# Substitutions in a minibinder against ribosomal protein uL13

An arginine projects from a helix at the heart of this site on archaeal uL13, a protein of the large ribosomal subunit. Around it lie more basic side chains and several nonpolar patches, all facing an 86-residue helical minibinder. Every structure and binding effect described here was inferred by computation, and none was observed in an experiment.

Target sequence: MSEVREEIFVDAEGIILGRLCTFVAKKALIGYKVNVVNIEKSIVTGSKKVVFGKYKRLREIGGPRFGISIHRTPRGIFKRALINMLPHKRARGREAMERVKAFRGVPESLKDKKLVTVVGASVDKVPNTKYVTVLDIVKFVGGK

Starting binder: SQEEEDEFLLERIEILLRAGQDDEEIKETLMDGVDIVKKRPHLLPRVKKIVYDFLREEGMPYKSIEPYAEFFEIPEDILEAAKKRQ

Predicted complex (target, then binder):
Amino acid sequence: MSEVREEIFVDAEGIILGRLCTFVAKKALIGYKVNVVNIEKSIVTGSKKVVFGKYKRLREIGGPRFGISIHRTPRGIFKRALINMLPHKRARGREAMERVKAFRGVPESLKDKKLVTVVGASVDKVPNTKYVTVLDIVKFVGGK
Amino acid sequence: SQEEEDEFLLERIEILLRAGQDDEEIKETLMDGVDIVKKRPHLLPRVKKIVYDFLREEGMPYKSIEPYAEFFEIPEDILEAAKKRQ
């Protein structure tokens, strides 16, 4: 049975977060309902020191300037990265944001869905590159 | 500028609230709102408007909004509507 053009299911495992967000933003802007699974297994390239320092500073700069909570979740990290890829001052961007759902692991209701990946965005395409998972980042900032 | 940062923060809160797919996501965004207001108290009226408009349009269970009710001075009509949803 052909997939309905309006809904897709994306596997985030091993996919570079920035590339994932670019892909999801493009699909959502053209009207797709996008479901992202395994969001905690998305990755950010860089050493632990560099990446954790960035997110600690964002939490504290969010703290000093933006007041970001230490209760960050994998979905929260993803959605905050995604919003930066959208024309958020326009209704199209706001509506696109509402078409995106993210899940930790693969929820039971989605186990039978055909998952797609983001071509060319896997960490496997960058050998010897240091990285951490989104879950690692959440654990570092004290989230769940 | 600070004015541009304020608009960025307010817009982000509104978008994330309305894009929240469940109570946990919405509560995370409400907590962001609390943290922002603590750092920038002048934004309290604008964050309150965003929160009130969202709660009137989308609603939440009372248990989910109660921890934020005092801070945002959530009006009784919203609280009573939330109690009926539980």
């Amino acid at each position: 049975m052909s997939e309905v053009r309006e809904e897709i299911f994306v596997d985030a495992e091993g996919i570079i977060l920035g590339r994932l967000c670019t892909f999801v933003a493009k699909k959502a802007l053209i009207g797709y309902k996008v479901n992202v699974v395994n969001i905690e297994k998305s990755i950010v390239t860089g050493s632990k020191k560099v990446v954790f320092g960035k997110y600690k500073r964002l939490r504290e700069i969010g703290g000093p300037r933006f007041g970001i909570s230490i209760h960050r979740t994998p979905r929260g990290i993803f959605k905050r990265a995604l919003i930066n890829m959208l024309p958020h001052k326009r209704a199209r961007g706001r509506e696109a944001m509402e078409r995106v759902k993210a899940f930790r692991g693969v929820p039971e209701s989605l186990k039978d869905k055909k998952l797609v990946t983001v071509v060319g965005a896997s960490v496997d395409k960058v050998p010897n590159t240091k990285y951490v998972t989104v879950l690692d980042i959440v654990k570092f900032v004290g989230g769940k | 500028s600070q004015e541009e940062e304020d608009e960025f923060l307010l817009e982000r809160i509104e978008i994330l609230l309305r894009a929240g797919q469940d109570d946990e996501e919405i509560k995370e965004t409400l907590m962001d709102g609390v943290d922002i207001v603590k750092k920038r108290p002048h934004l309290l009226p604008r964050v309150k408007k965003i929160v009130y408009d969202f709660l009137r349009e989308e609603g939440m269970p009372y248990k989910s909004i109660e921890p934020y009710a005092e801070f945002f001075e959530i009006p009784e009509d919203i609280l009573e509507a939330a109690k009926k949803r539980q």

That arginine, target Arg80, initially formed salt bridges with Glu28 and Asp32 on the binder's second helix, while binder Asp22, Glu24 and Glu25 paired with target Arg75 or Lys79. From the first helix, binder Ile15 lay against target Ile83, His88, Arg94 and Met97. Each candidate was made from the working design, the best so far, and compared with it. All substitutions were in the binder.

## Glu14Met and Asp22Ser

Glu14Met with Asp22Ser scored far below the starting design, and no reliable complex emerged. Glu14 had only grazed target Arg94, whereas the loop residue Asp22 had formed a salt bridge with target Arg75. Serine cannot supply that charge, although the two substitutions could not be judged separately.

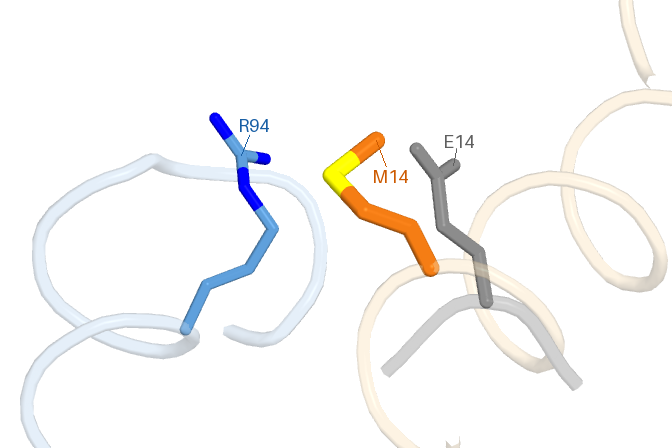
Glu14Met near target Arg94, with the old side chain gray, the new one orange and target residues blue. Throughout, dashed lines are the polar contacts of just the one model drawn; the text goes by what most predictions agree on, which may be fewer bonds.

## Glu28Gln and Asp32Gln

Predicted binding was far weaker with Glu28Gln and Asp32Gln. Both acids had paired with target Arg80, and Glu28 had also hydrogen-bonded to target Thr73. Glutamine retains hydrogen bonding but has no charge, so the failure to settle into a dependable pose suggested that charge mattered here.

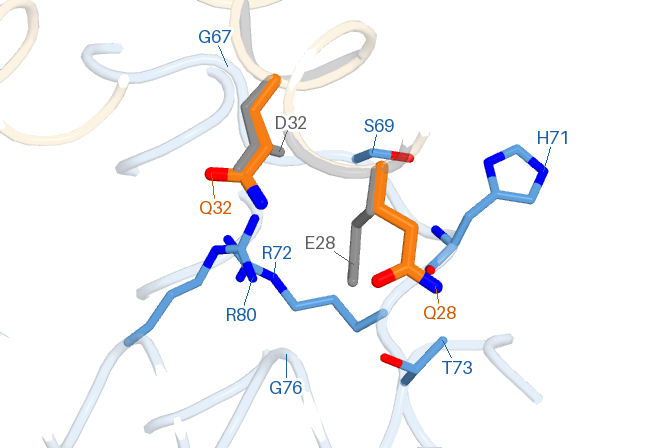
Glu28Gln and Asp32Gln laid onto the earlier pose, near target Arg72, Thr73 and Arg80.

## Glu11Ser

Glu11Ser was expected to hurt binding. Glu11, in the first helix, had rested against target His88 and Lys89. Serine may have been too short to reach this loop, but the variant's placement was too uncertain to tell.

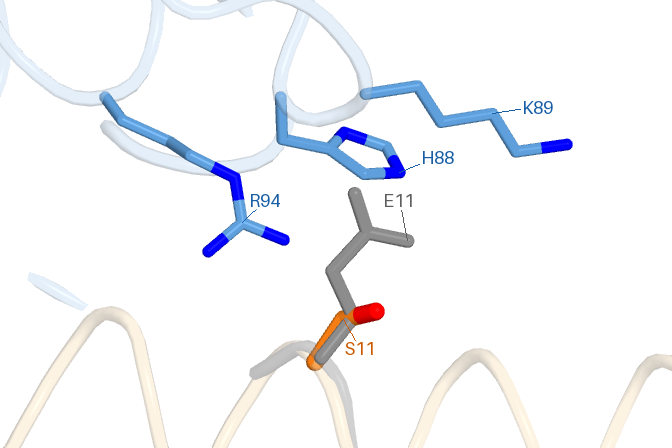
Glu11Ser laid onto the earlier pose, beside target His88, Lys89 and Arg94.

## Ala19Thr

Ala19Thr scored far below the working design and could not be placed with confidence. Ala19 had nestled against target Met97 and Glu98, with its backbone hydrogen-bonded to target Lys79. Threonine, branched and less suited to helices, probably disturbed this close approach.

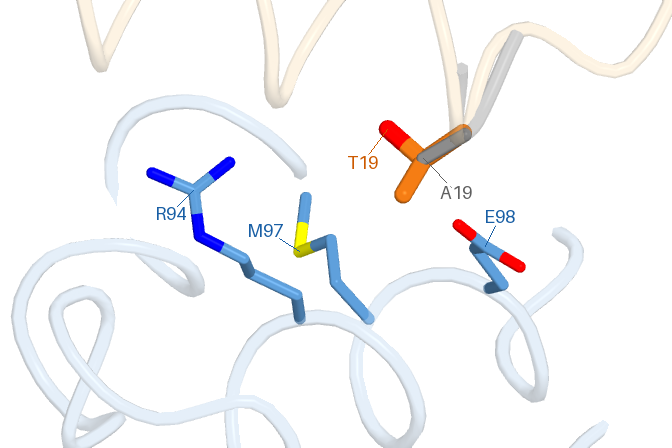
Ala19Thr laid onto the earlier pose, facing target Arg94, Met97 and Glu98.

## Arg12Gln and Glu14Trp

Together, Arg12Gln and Glu14Trp made predicted binding much weaker, leaving no credible pose. Arg12 had lain against target Ile83 and close to the like charge of target Arg80. Any relief from that repulsion was apparently outweighed by lost packing or by the bulky tryptophan at the interface's edge.

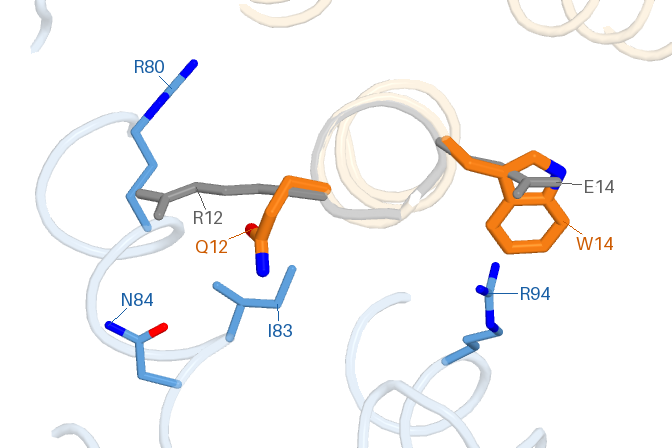
Arg12Gln and Glu14Trp laid onto the earlier pose, near target Arg80, Ile83, Asn84 and Arg94.

## Arg40Asp

Arg40Asp was expected to hurt greatly, and its binding mode was unresolved. Arg40 sat in a binder loop without lasting contact with the target, so the contacts did not explain this result.

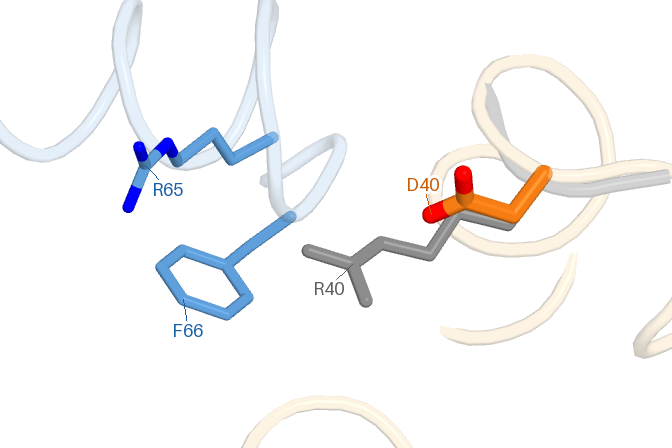
Arg40Asp laid onto the earlier pose, with target Arg65 and Phe66.

## Met31Phe

Met31Phe scored far above the starting design and became the working design. Met31, in the second helix, had merely brushed target Ser69, whereas phenylalanine lay against target Ile68 and Ile70. The pose shifted, and binder Lys38 and Phe71 both met target Phe66. The broad, rigid ring appeared to anchor the binder on the nonpolar side chains of this loop.

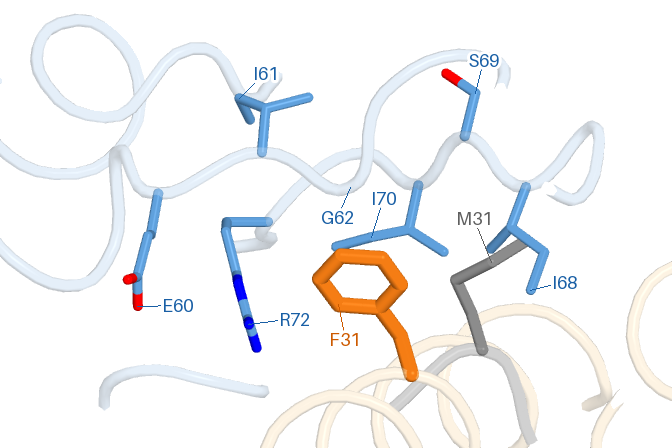
Met31Phe among target Ile61, Ile68, Ser69 and Ile70.

## Leu16Gln and Lys27Ala

Predicted binding weakened with Leu16Gln and Lys27Ala. Leu16, in the first helix, had covered target Lys79, Arg80 and Ile83, but glutamine kept only Ile83. Binder Glu28 also lost its salt bridge to Arg80. Position 27 hardly touched target Ile70 in either form, making the polar replacement of leucine the likelier, though unproven, cause.

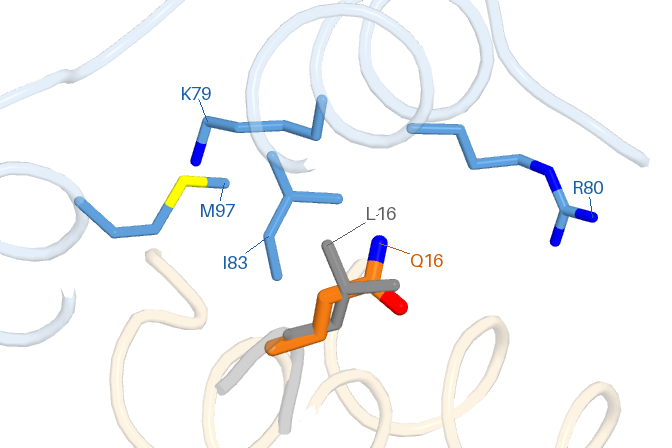
Leu16Gln beside target Lys79, Arg80, Ile83 and Met97.

## Arg12Tyr and Glu25Gln

The candidate carrying Arg12Tyr and Glu25Gln scored far below the working design, without a trustworthy pose. Arg12 had by then been hydrogen-bonding to target Asn84 and the backbone of Arg80, while Glu25 had bridged target Arg75 and Lys79. Either the stiff aromatic ring or the neutralized acid could have been responsible.

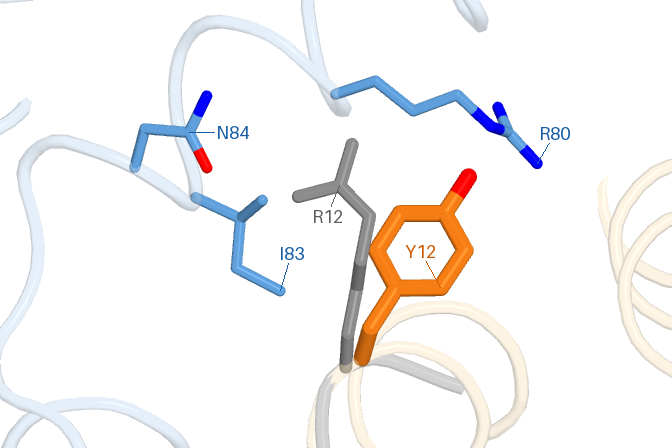
Arg12Tyr laid onto the earlier pose, near target Arg80, Ile83 and Asn84.

## Phe31Ile and Phe71Glu

Phe31Ile combined with Phe71Glu was expected to hurt severely. Phe31 had contacted target Ile68 and Ile70, and Phe71, in the fourth helix, had contacted target Phe66. Neither replacement held a steady contact, and the pose moved. Isoleucine presumably lacked the ring's reach, while glutamate was a poor partner for an aromatic surface.

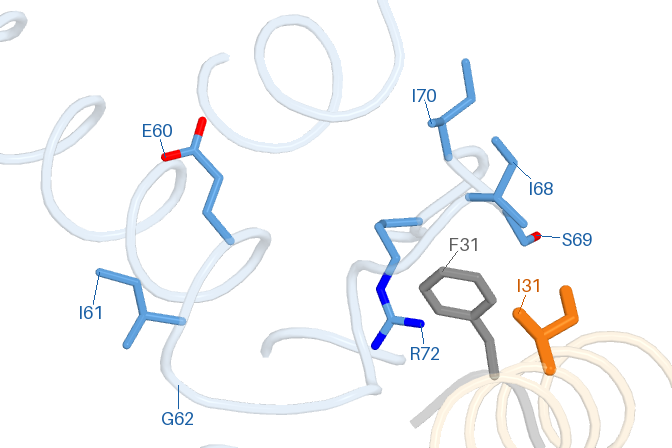
Phe31Ile with target Ile61, Ile68 and Ile70.

## Asp32Arg

With Asp32Arg alone, predicted binding was far weaker and no convincing complex formed. Asp32 had made salt bridges to target Arg72 and Arg80. Placing a third arginine there most likely turned attraction into repulsion.

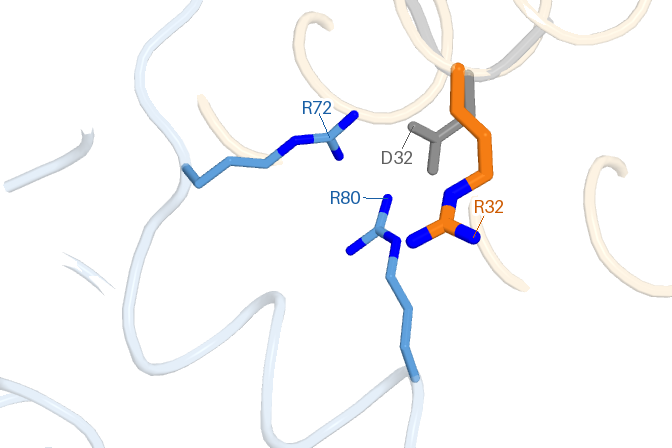
Asp32Arg laid onto the earlier pose, facing target Arg72 and Arg80.

## Glu11Trp and Asp32Glu

Glu11Trp with Asp32Glu scored below the working design. Tryptophan added contacts with target Ile83 and Pro87 but gave up a hydrogen bond to the backbone of target Lys89. Glu32 kept the salt bridge to target Arg80 and lost the one to Arg72, and binder Arg12 lost its hydrogen bonds. The extra nonpolar contact seemed not to repay these polar losses.

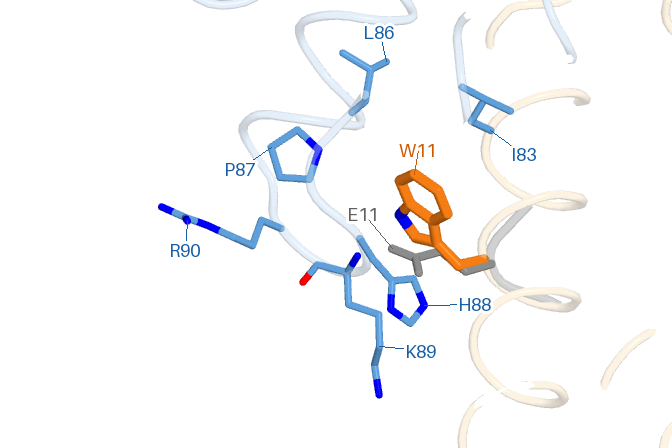
Glu11Trp beside target Ile83, Pro87, His88 and Lys89.

## Leu16Ile and Glu28Lys

A large fall in predicted binding followed Leu16Ile and Glu28Lys, and the pose became indeterminate. Glu28 had paired with target Arg72 and Arg80 and hydrogen-bonded to Thr73, so lysine was probably repelled. The altered branching at position 16, against target Lys79, Arg80 and Ile83, may have contributed.

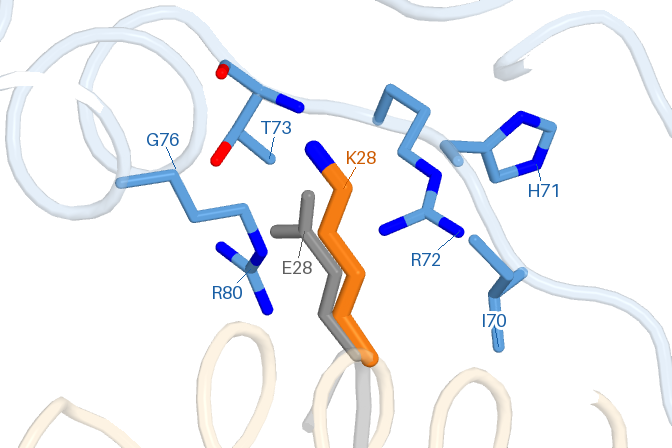
Glu28Lys laid onto the earlier pose, near target Arg72, Thr73 and Arg80.

## Arg12Lys and Lys38Ala

Arg12Lys and Lys38Ala were expected to help, and both were carried forward. Lys12 stayed against target Ile83 without arginine's hydrogen bonds, and Ala38, in the second helix, still touched target Phe66. Target Arg65 gained a contact with binder Phe31 and a salt bridge with binder Asp35. Removing a positive charge near this basic loop may have allowed a closer fit, although neither substitution was tested alone.

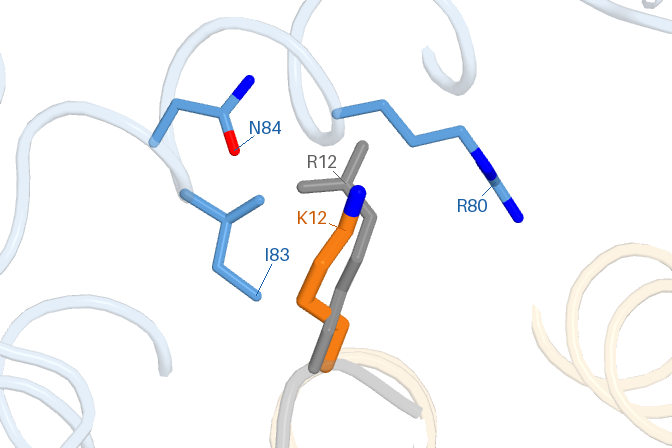
Arg12Lys near target Arg80, Ile83 and Asn84.

## Glu11Asp and Glu25Ala

Glu11Asp with Glu25Ala scored far below the new working design and yielded no dependable pose. Glu11 had hydrogen-bonded to target His88, which the shorter aspartate might not reach. Alanine could not replace the salt bridges from Glu25 to target Arg75 and Lys79. Both candidates lacking this acid fared badly, but each carried another substitution.

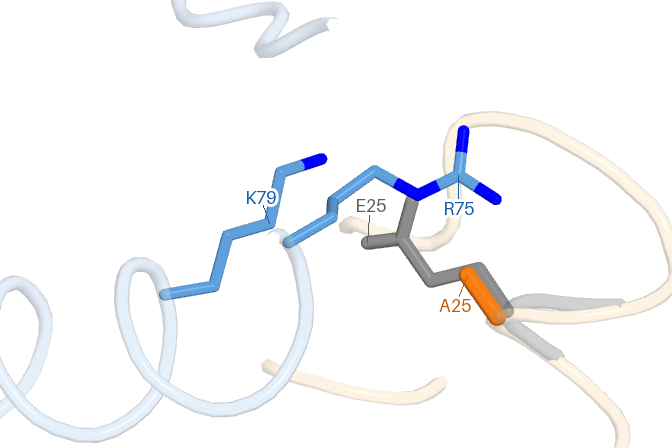
Glu25Ala laid onto the earlier pose, opposite target Arg75 and Lys79.

## Glu11Tyr and Ile15Val

Predicted binding was essentially unchanged by Glu11Tyr and Ile15Val, and the working design was retained. Tyrosine lay against target Ile83 and His88 and hydrogen-bonded to the backbone of Pro87. Valine kept target Ile83, Arg94 and Met97 but no longer reached His88. The larger residue may have compensated for its smaller neighbor.

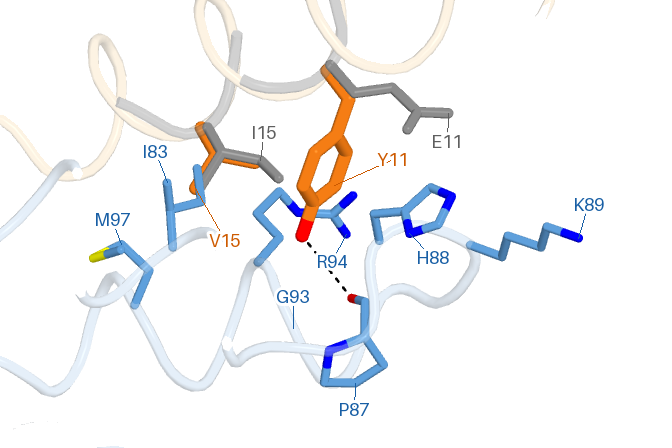
Glu11Tyr and Ile15Val with target Ile83, Pro87, His88, Arg94 and Met97.

## Ala19Thr and Phe31Asp

Ala19Thr paired with Phe31Asp was expected to hurt badly, and the binder found no well-defined position. Phe31 had lain among target Ile61, Arg65, Ile68 and Ile70, a largely nonpolar setting ill suited to aspartate. However, Ala19Thr had already been very damaging alone, so the cost of the aspartate remained unknown.

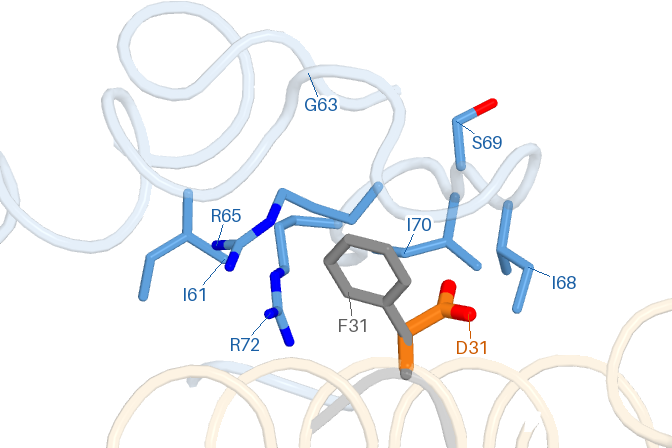
Phe31Asp laid onto the earlier pose, among target Ile61, Arg65, Ile68 and Ile70.

## Phe8Ser and Leu44Arg

Phe8Ser and Leu44Arg gave stronger predicted binding, and both were kept. Phe8, in the first helix, had leaned on target His88, which serine scarcely touched. Position 44, in the third helix, had no persistent target contact before or after. The contacts offered no explanation for the gain.

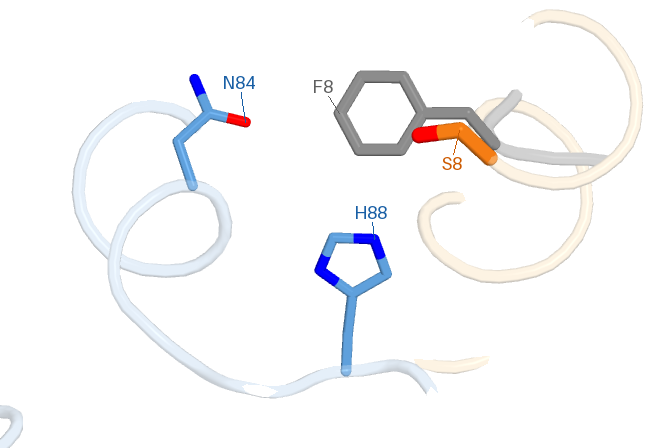
Phe8Ser near target Asn84 and His88.

## What the predictions favor

The best design carried Phe8Ser, Arg12Lys, Met31Phe, Lys38Ala and Leu44Arg. It scored far above the start, with a confidently predicted interface.

Final binder: SQEEEDESLLEKIEILLRAGQDDEEIKETLFDGVDIVAKRPHLRPRVKKIVYDFLREEGMPYKSIEPYAEFFEIPEDILEAAKKRQ

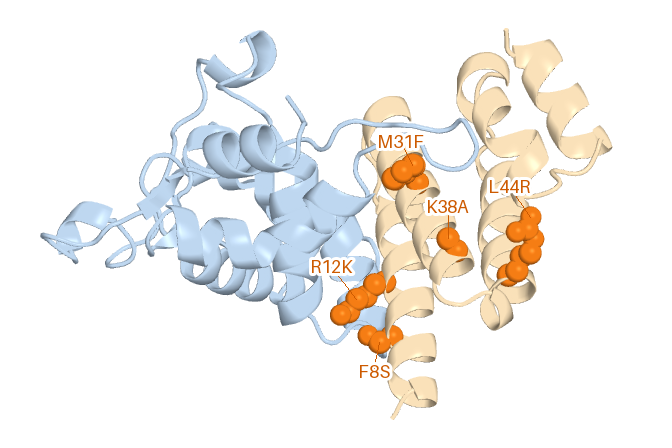
The final complex, with the target pale blue, the binder pale orange and side chains that differ from the start as orange spheres.

The predictions favored acids opposite the target's basic center: binder Glu28 and Asp32 for Arg72 and Arg80, and binder Asp22, Glu24 and Glu25 for Arg75, with Glu25 also reaching Lys79. They favored an aromatic ring at binder position 31, against target Ile61, Ile68 and Ile70, supported by binder Phe71 on target Phe66.

Along the binder's first helix, the preferred pattern was nonpolar side chains at 15 and 16 over target Ile83, a small alanine at 19 against target Met97, and lysine at 12 beside target Asn84. Position 11, facing target His88, suited glutamate and accepted tyrosine alongside Val15.

The changes to avoid were neutralizing or reversing the central acids, removing the aromatic rings, putting threonine at 19 and shortening residue 11. Several of these lessons rested on paired substitutions, and Arg40Asp showed that even a position without steady target contact could weaken predicted binding.